Shaping a minibinder against a VapC45 PIN-like domain

We start with a helical minibinder of 87 residues, lying with its first two helices against a VapC45 PIN-like domain-containing protein from Cyanophyceae. All the structures and effects we discuss are computed, with predicted complexes judged at their interface, and none is measured.

Target sequence: MSEDTEIVFFIDRSLGKTHVVNALRNIGELVEIHDDHFNQATPDTDWLPVVASKGWIILTADKKIAHRRLEMMAVQNSGACMFVLVSGNLSGSEMASVFVQAVPSMKRFIAKTAAPFMAKIYKDGKVKAWK

Starting binder: MSREELLERIAYLLSRVRKAAMASGDPEIQEYYFQLAAAFIRWVFYGSSRRRAFRQAVRAFLRFLRRNKSGSRRIRRLLEEILRLAQ

Co-folded model of the target and the binder:
């Protein structure tokens, strides 16, 4: 896309406030974090529509939001664009490494995929649509 | 019909409302859609206690469209079916 559309990544609480955030900012990405915008106890059902309306790209490790087809449909109906890290048992620095590695693939996916969408990120940085 | 089947049918109809609301370019229609989508996600995640609030959001959207948006027939028909299913 040749327009001035800038990608903003929104980091939910499942990814923490340090390792992933810092690593993405260090490579020049625009990053917003949950706790700068919402109280820590704000449920996903409240912040998802707000973040979606801003056009921000959600990064999360919370696989529960997409475990069942109905919940996935409800999240997509809110307009959310979301990448879900599906590998478990990763440290904050390991998650940061995965997201940094995935940035080019995420950007390609965003460029070719109309909102709303959900996609998976694997620990090797590969990105696939969440079918 | 199971709860899951019912909600999946409503979710499908909502996806069509969303498509029409976005295509309209009308920020008032889009705002009502987002409130309705928020009520739906709460019903899905928190269960039957939120069904009434979802019905109220559908009725509010219908009332707005009937009063203010004479060209909204497709969206109104979809919402009427959603309301019938949510009774």
């Amino acid at each position: 896309m040749s327009e001035d559309t800038e990608i903003v990544f929104f980091i939910d609480r499942s990814l923490g406030k340090t390792h992933v955030v810092n690593a993405l900012r260090n490579i020049g990405e625009l990053v917003e974090i949950h706790d700068d915008h919402f109280n820590q106890a704000t449920p996903d059902t409240d912040w998802l529509p707000v973040v979606a309306s801003k056009g921000w790209i959600i990064l999360t490790a919370d696989k529960k939001i997409a475990h069942r087809r109905l919940e996935m449909m409800a999240v997509q109906n809110s307009g959310a664009c979301m990448f879900v890290l599906v590998s478990g048992n990763l440290s904050g620095s390991e998650m940061a490494s995965v997201f940094v590695q995935a940035v080019p693939s995420m950007k390609r996916f965003i460029a070719k995929t109309a909102a709303p969408f959900m996609a998976k990120i694997y620990k090797d940085g590969k990105v696939k649509a969440w079918k | 019909m199971s709860r899951e089947e019912l909600l999946e049918r409503i979710a499908y109809l909502l996806s069509r409302v969303r498509k029409a609301a976005m295509a309209s370019g009308d920020p008032e229609i889009q705002e009502y859609y987002f409130q309705l989508a928020a009520a739906f996600i709460r019903w899905v995640f928190y269960g039957s206690s939120r069904r009434r609030a979802f019905r109220q959001a559908v009725r509010a959207f219908l009332r707005f469209l009937r009063r203010n948006k004479s060209g909204s027939r497709r969206i109104r028909r979809l919402l009427e079916e959603i309301l019938r299913l949510a009774q």

The binder's first helix runs along the target helix that carries R69, L70, M73 and N77, and reaches the target's loop residue P116. Its second helix covers target E71, A74 and V75 and extends to T45, D46 and P49. Every edit is to the binder, and each round is compared with the template, our best design so far.

Round 1. We begin with E8L+F34G. In the first helix, E8 forms a salt bridge with target R69, while F34 in the second only grazes target S78. Predicted affinity increases, and this becomes the template. L8 lies against target R69 and L70, and G34 makes no lasting contact. Nonpolar packing may be worth more here than an exposed salt bridge, though either edit could be responsible.

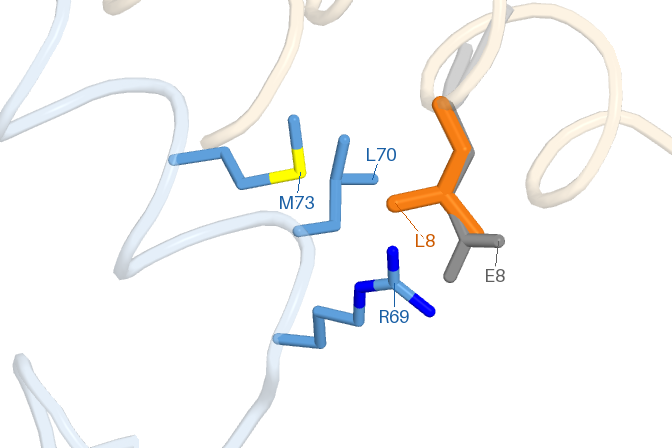
E8L beside target R69, L70 and M73, with the old side chain gray, the new one orange and target residues blue. These views use one predicted model apiece and draw its polar contacts as dashes; the description keeps to bonds found in a majority of the models.

Round 2. Next is F40L+V58I. F40, in the second helix, rests on target A74, and V58 in the third has no steady contact. The pair is predicted to weaken binding sharply. L40 merely brushes target N77, I58 stays out of contact, and binder I41 loses target V75. Leucine probably cannot cover the small alanine as the broad ring does.

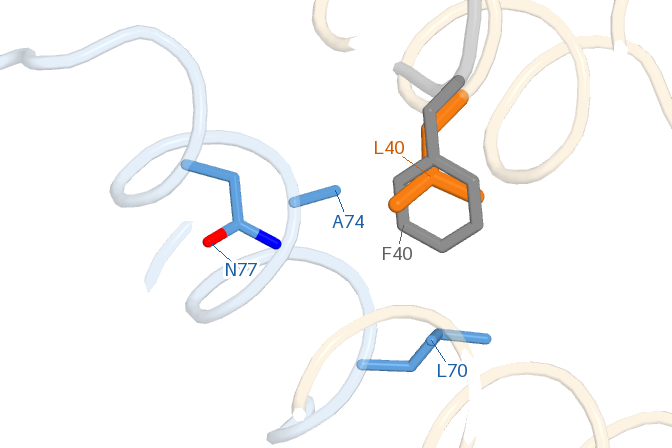
F40L with target L70, A74 and N77.

Round 3. In R18E+R42L, the first arginine lies against target N77 and P116, and the second pairs with target D46. The modelled binder plausibly binds far worse, and it finds no reliable placement. Trading two positive side chains for an acid and a leucine may cost both the packing and the charge pairing.

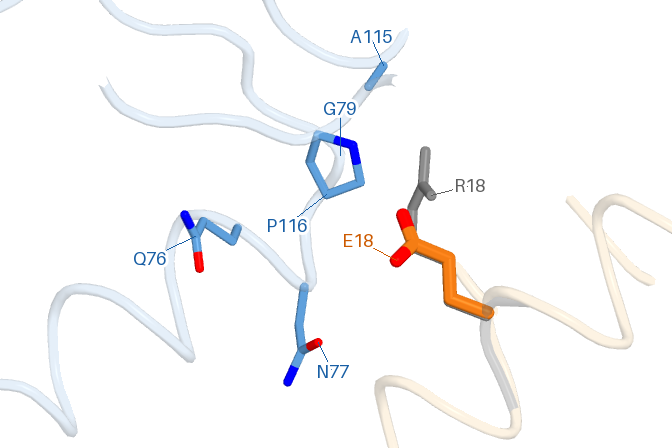
R18E near target N77 and P116, with the variant laid onto the earlier design's pose.

Round 4. Now we take A11V+L14A, both in the first helix. A11 sits on target M73 and makes a backbone hydrogen bond with N77, which L14 only skims. Computed affinity falls steeply. V11 keeps those contacts and adds target L70, and A14 still skims N77, but binder L8 loses target R69 and binder Y33 stops packing on N77. Valine may wedge the helices apart.

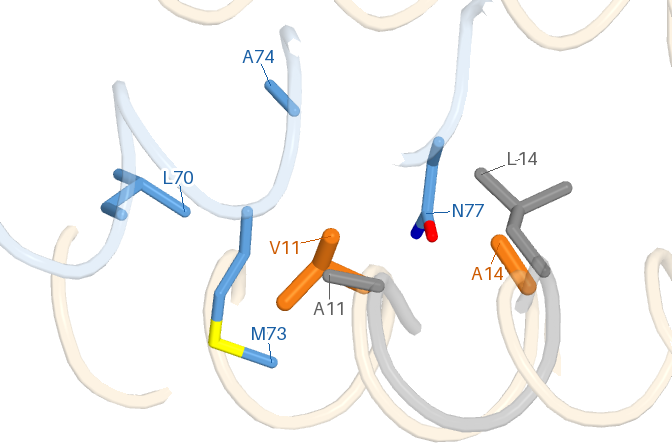
A11V and L14A with target L70, M73, A74 and N77.

Round 5. For L7M+Y46S, L7 starts against target L70, while Y46 packs and hydrogen-bonds with target T45. The edits improve predicted binding, and we carry both forward. M7 stays on L70, and S46 lets go of the target. The tyrosine's contacts appear dispensable, and flexible methionine may fit L70 better, but the contacts do not explain the gain.

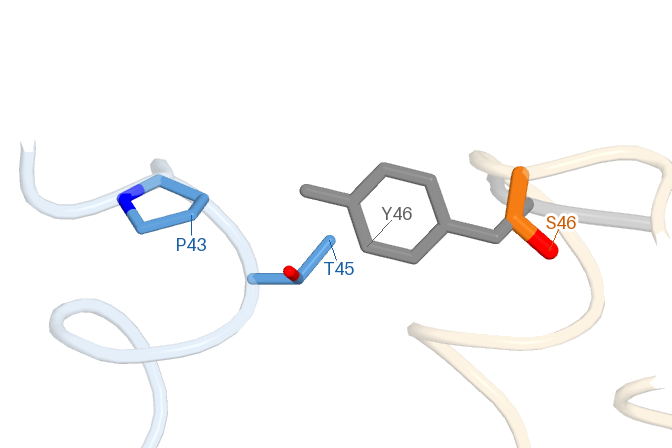
Y46S with target P43 and T45.

Round 6. M7S+L14Y changes the methionine on target L70 and the leucine at the fringe of target N77. We expect much poorer binding, since no dependable pose emerges. Serine offers L70 little nonpolar surface, and tyrosine may crowd N77.

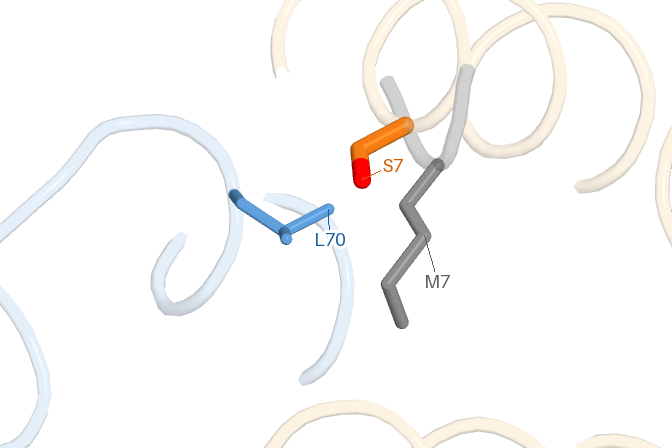
M7S near target L70, with the variant laid onto the earlier design's pose.

Round 7. With L8Q+Y12N, we alter the leucine on target R69 and L70 and a tyrosine lightly touching target M73. Predicted affinity drops far below the template's. Q8 shifts to M73, which N12 hardly reaches, and binder I41 loses target T45. These amides probably make poor cover for a largely nonpolar patch.

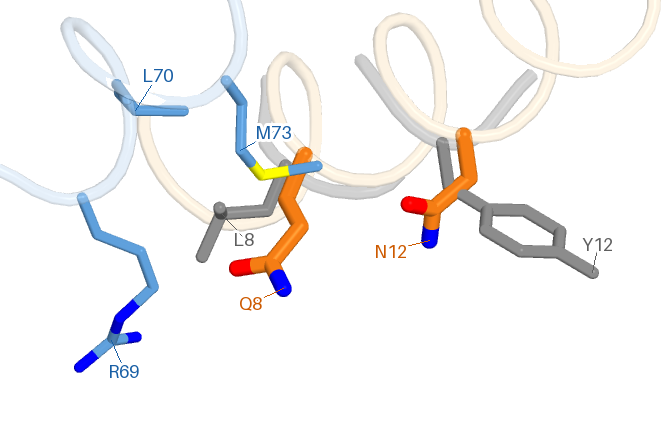
L8Q and Y12N with target R69, L70 and M73.

Round 8. Consider L14F+R18Q, where L14 grazes target N77 and R18 leans on target N77 and P116. In the model, this weakens binding greatly. Yet F14 packs on N77, Q18 hydrogen-bonds to its backbone, and binder S15 gains a hydrogen bond to it too. Losing P116 may outweigh those gains, or the ring may fit badly.

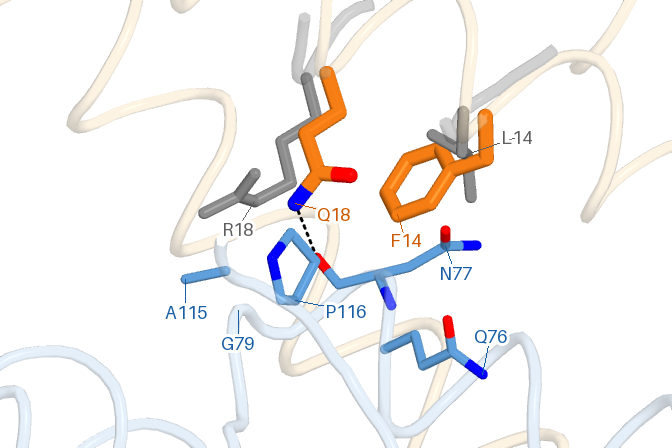
R18Q and L14F with target Q76, N77 and P116.

Round 9. I41M+V44T takes us to the second helix, where I41 touches target T45, A74 and V75, and V44 touches target L70, E71 and A74. The binder is expected to bind about as well, so the template stays. M41 trades V75 for target L48, T44 keeps valine's partners, and binder F45 loses target I65. Threonine's valine-like shape probably explains why it is tolerated.

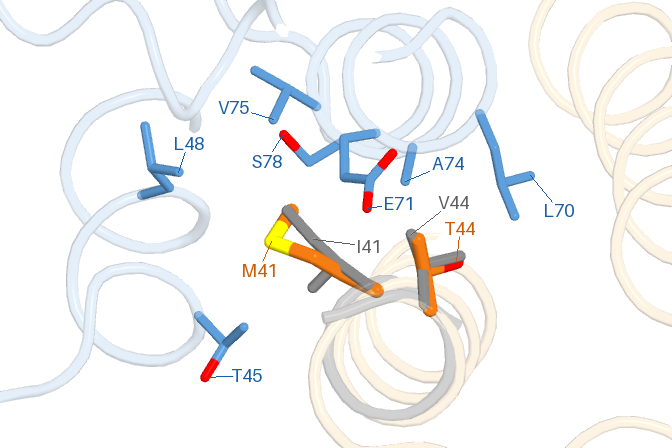
I41M and V44T with target T45, L48, L70, E71, A74 and V75.

Round 10. V44I+F45G changes that same valine and its neighbor F45, which spans target T45, I65, E71 and V75. Modelled affinity decreases sharply. G45 barely reaches T45, I44 only brushes L70 and A74, and binder F40 loses A74. Removing the ring probably unseats this helix, and glycine may also destabilize it.

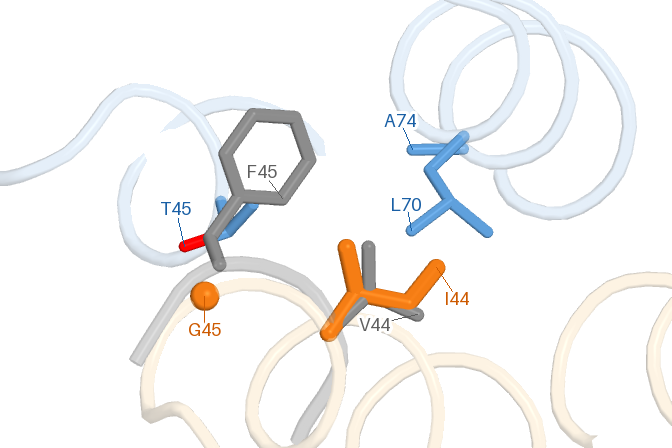
F45G and V44I with target T45, L70 and A74, the old binder laid onto the new pose.

Round 11. We turn to S15M+I41L. S15 is in slight contact with target N77, and I41 lies on target T45, A74 and V75. Together they strengthen predicted binding, giving us a new template. M15 packs on target N77 and P116, and L41 adds target L48 and P49 to isoleucine's partners. Binder L14 and A37 settle onto N77 as R18 leaves it. Broader packing likely helps, though we cannot divide the credit.

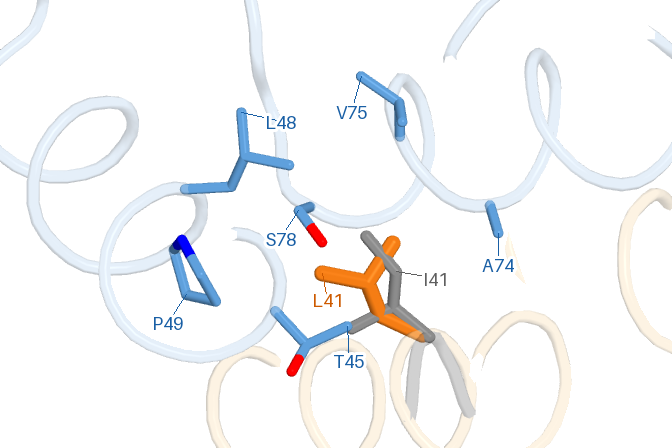
I41L with target T45, L48, P49, A74 and V75.

Round 12. In A11S+L14Y, the alanine sits against target M73 and N77, and the leucine now packs on N77. By prediction, the binder does far worse, with no trustworthy pose. Tyrosine at 14 again accompanies an uncertain placement, which suggests crowding, although a hydroxyl beside M73 could also hurt.

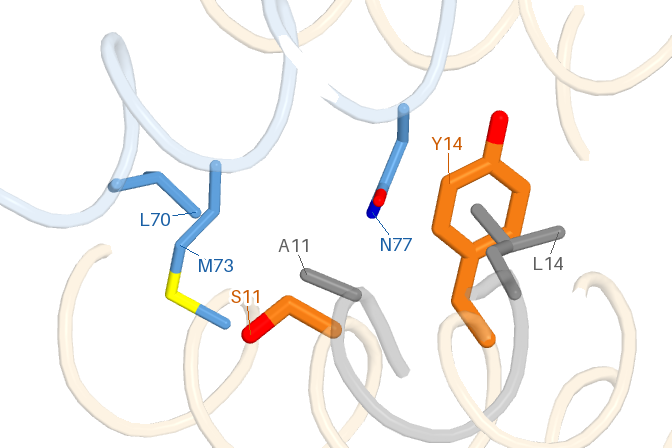
A11S and L14Y with target L70, M73 and N77.

Round 13. Y33F+F45A edits two rings in the second helix. Y33 packs on target N77 and hydrogen-bonds to its backbone, and F45 covers target T45, I65, E71 and V75. Computed affinity is greatly reduced. F33, lacking the hydroxyl, only skims N77, and A45 only skims T45. Both rounds that shrink F45 suggest its bulk matters, though neither isolates it.

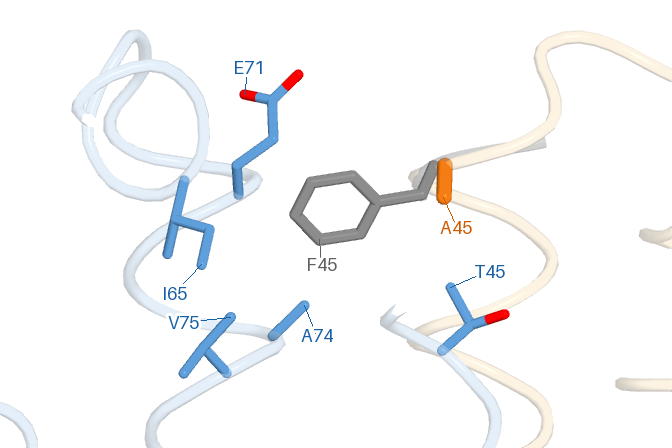
F45A with target T45, I65, E71, A74 and V75.

Round 14. Next comes Y12W+A37P. Y12 now hydrogen-bonds to target R69 and rests on M73, while A37 sits on target N77. These edits are predicted to weaken binding severely. W12 loses the hydrogen bond and scarcely meets M73, and P37 moves to target S78. Proline, with no backbone NH, may also distort the second helix.

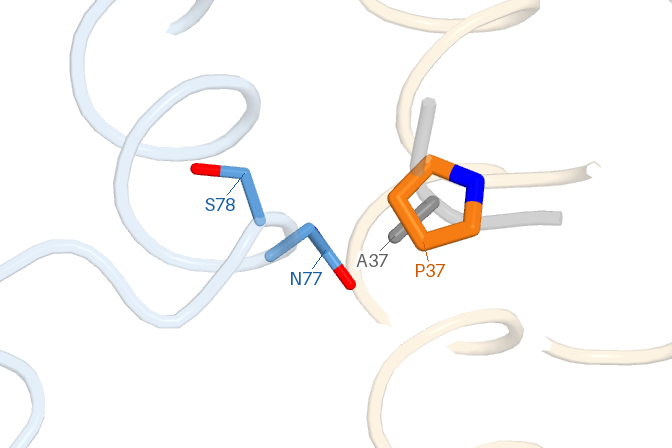
A37P with target N77 and S78.

Round 15. L8M+R18S replaces the leucine on target R69 and L70 and the arginine on target P116. The modelled binder plausibly binds worse. M8 keeps leucine's partners and adds target M73, but S18 is out of contact, binder L14 loses N77, and binder M15 loses N77 and P116. The long arginine may help seat this end of the helix.

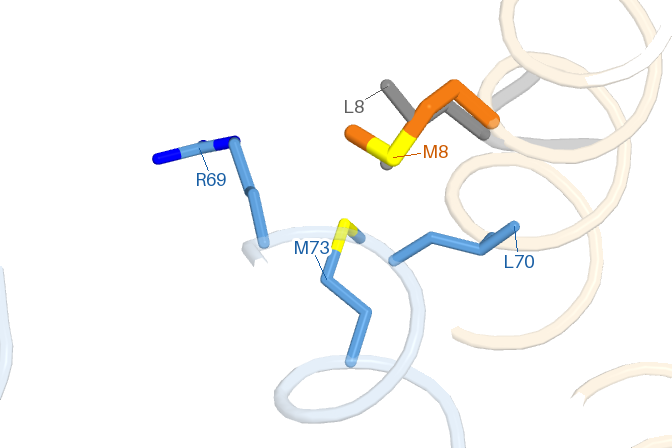
L8M with target R69, L70 and M73.

Round 16. For A38S+V44Y, A38 is at the edge of target P49, and V44 nestles against target L70, E71 and A74. Predicted affinity falls a long way, and the binder's position becomes uncertain. Tyrosine is probably too large for a site that takes valine or threonine.

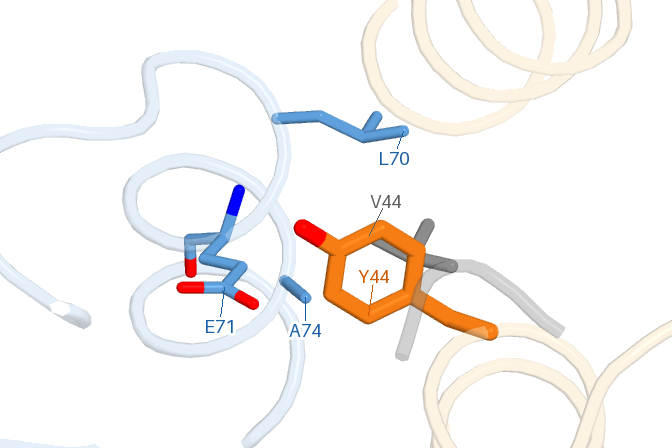
V44Y with target L70, E71 and A74.

Round 17. M7Y+L41I changes the methionine on target L70 and the leucine among target T45, L48, P49, A74 and V75. The pair greatly weakens computed binding, leaving no convincing pose. Isoleucine at 41 sits well enough in earlier templates, so the bulky tyrosine is the likelier cause.

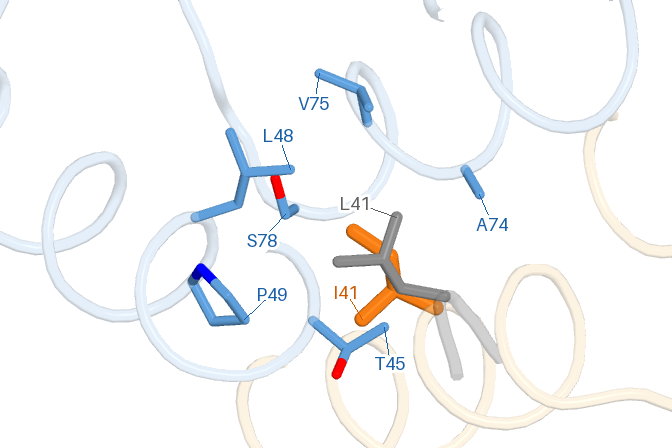
L41I with target T45, L48, P49, A74 and V75.

Round 18. In M7L+M15L, M7 touches target L70, and M15 spans target N77 and P116. We expect this binder to bind less well. L7 keeps L70, but L15 exchanges P116 for target M73, and binder L14 and A37 come off N77. Methionine's longer reach may be what engages the loop.

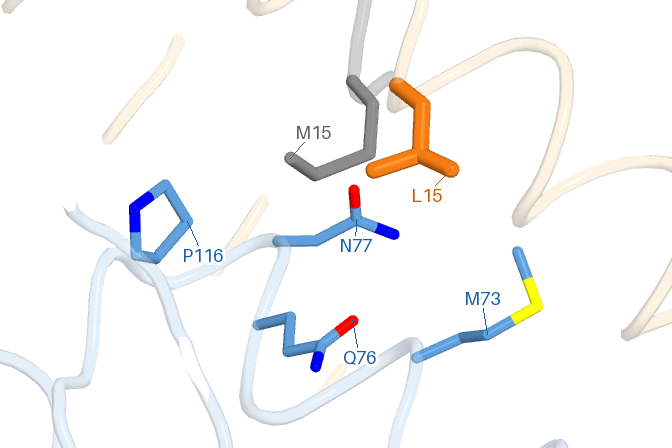
M15L with target M73, Q76, N77 and P116.

Round 19. With R42Y+V44Q, we edit the arginine now lying on target T45 and the valine on target L70, E71 and A74. Predicted affinity decreases greatly, and the binder cannot be placed with any assurance. Glutamine may be too long and polar for valine's niche, though the tyrosine could contribute.

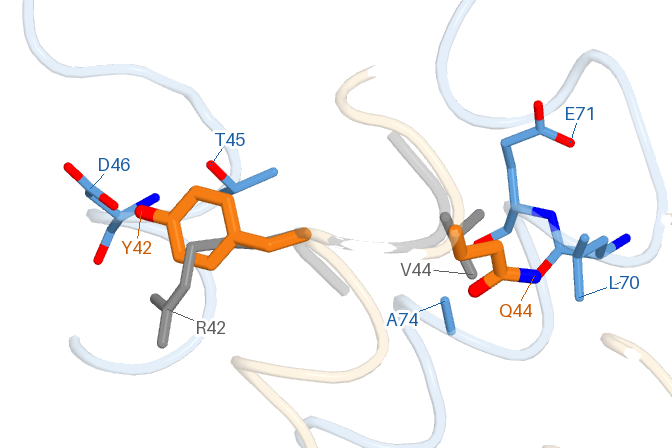
V44Q and R42Y near target T45, D46, L70, E71 and A74, with the variant laid onto the earlier design's pose.

The best design is the template from round 11, carrying L7M+E8L+S15M+F34G+I41L+Y46S. Its modelled interface is confident, and it is predicted to bind far better than the start.

Final binder: MSREELMLRIAYLLMRVRKAAMASGDPEIQEYYGQLAAAFLRWVFSGSSRRRAFRQAVRAFLRFLRRNKSGSRRIRRLLEEILRLAQ

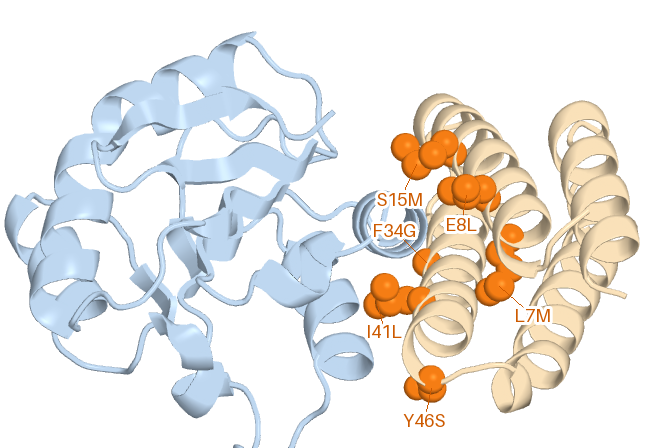
The final complex, with the target pale blue, the binder pale orange and side chains that differ from the start as orange spheres.

So what does this target want? Our edits come in pairs, so each preference is an inference. On the binder's first helix, the predictions favor methionine at 7 and leucine at 8 over target L70, a small alanine at 11, and tyrosine at 12 reaching target R69 and M73. They favor leucine at 14 beside target N77, with the long M15 and R18 extending to target P116.

On the second helix, they favor Y33 for its hydrogen bond to the target's N77 backbone, alanine at 37, and phenylalanine at 40 over target A74. Leucine suits 41, between the two target helices, with arginine retained at 42. Position 44 calls for something compact, valine or perhaps threonine, and 45 for a ring across target T45, I65, E71 and V75.

The predictions argue against shrinking binder F40 or F45, putting rings at 7, 14 or 44, making 7 or 8 small or polar, and placing proline within the second helix. Above all, they favor close, largely nonpolar packing, even where it replaces a salt bridge or hydrogen bond at the rim.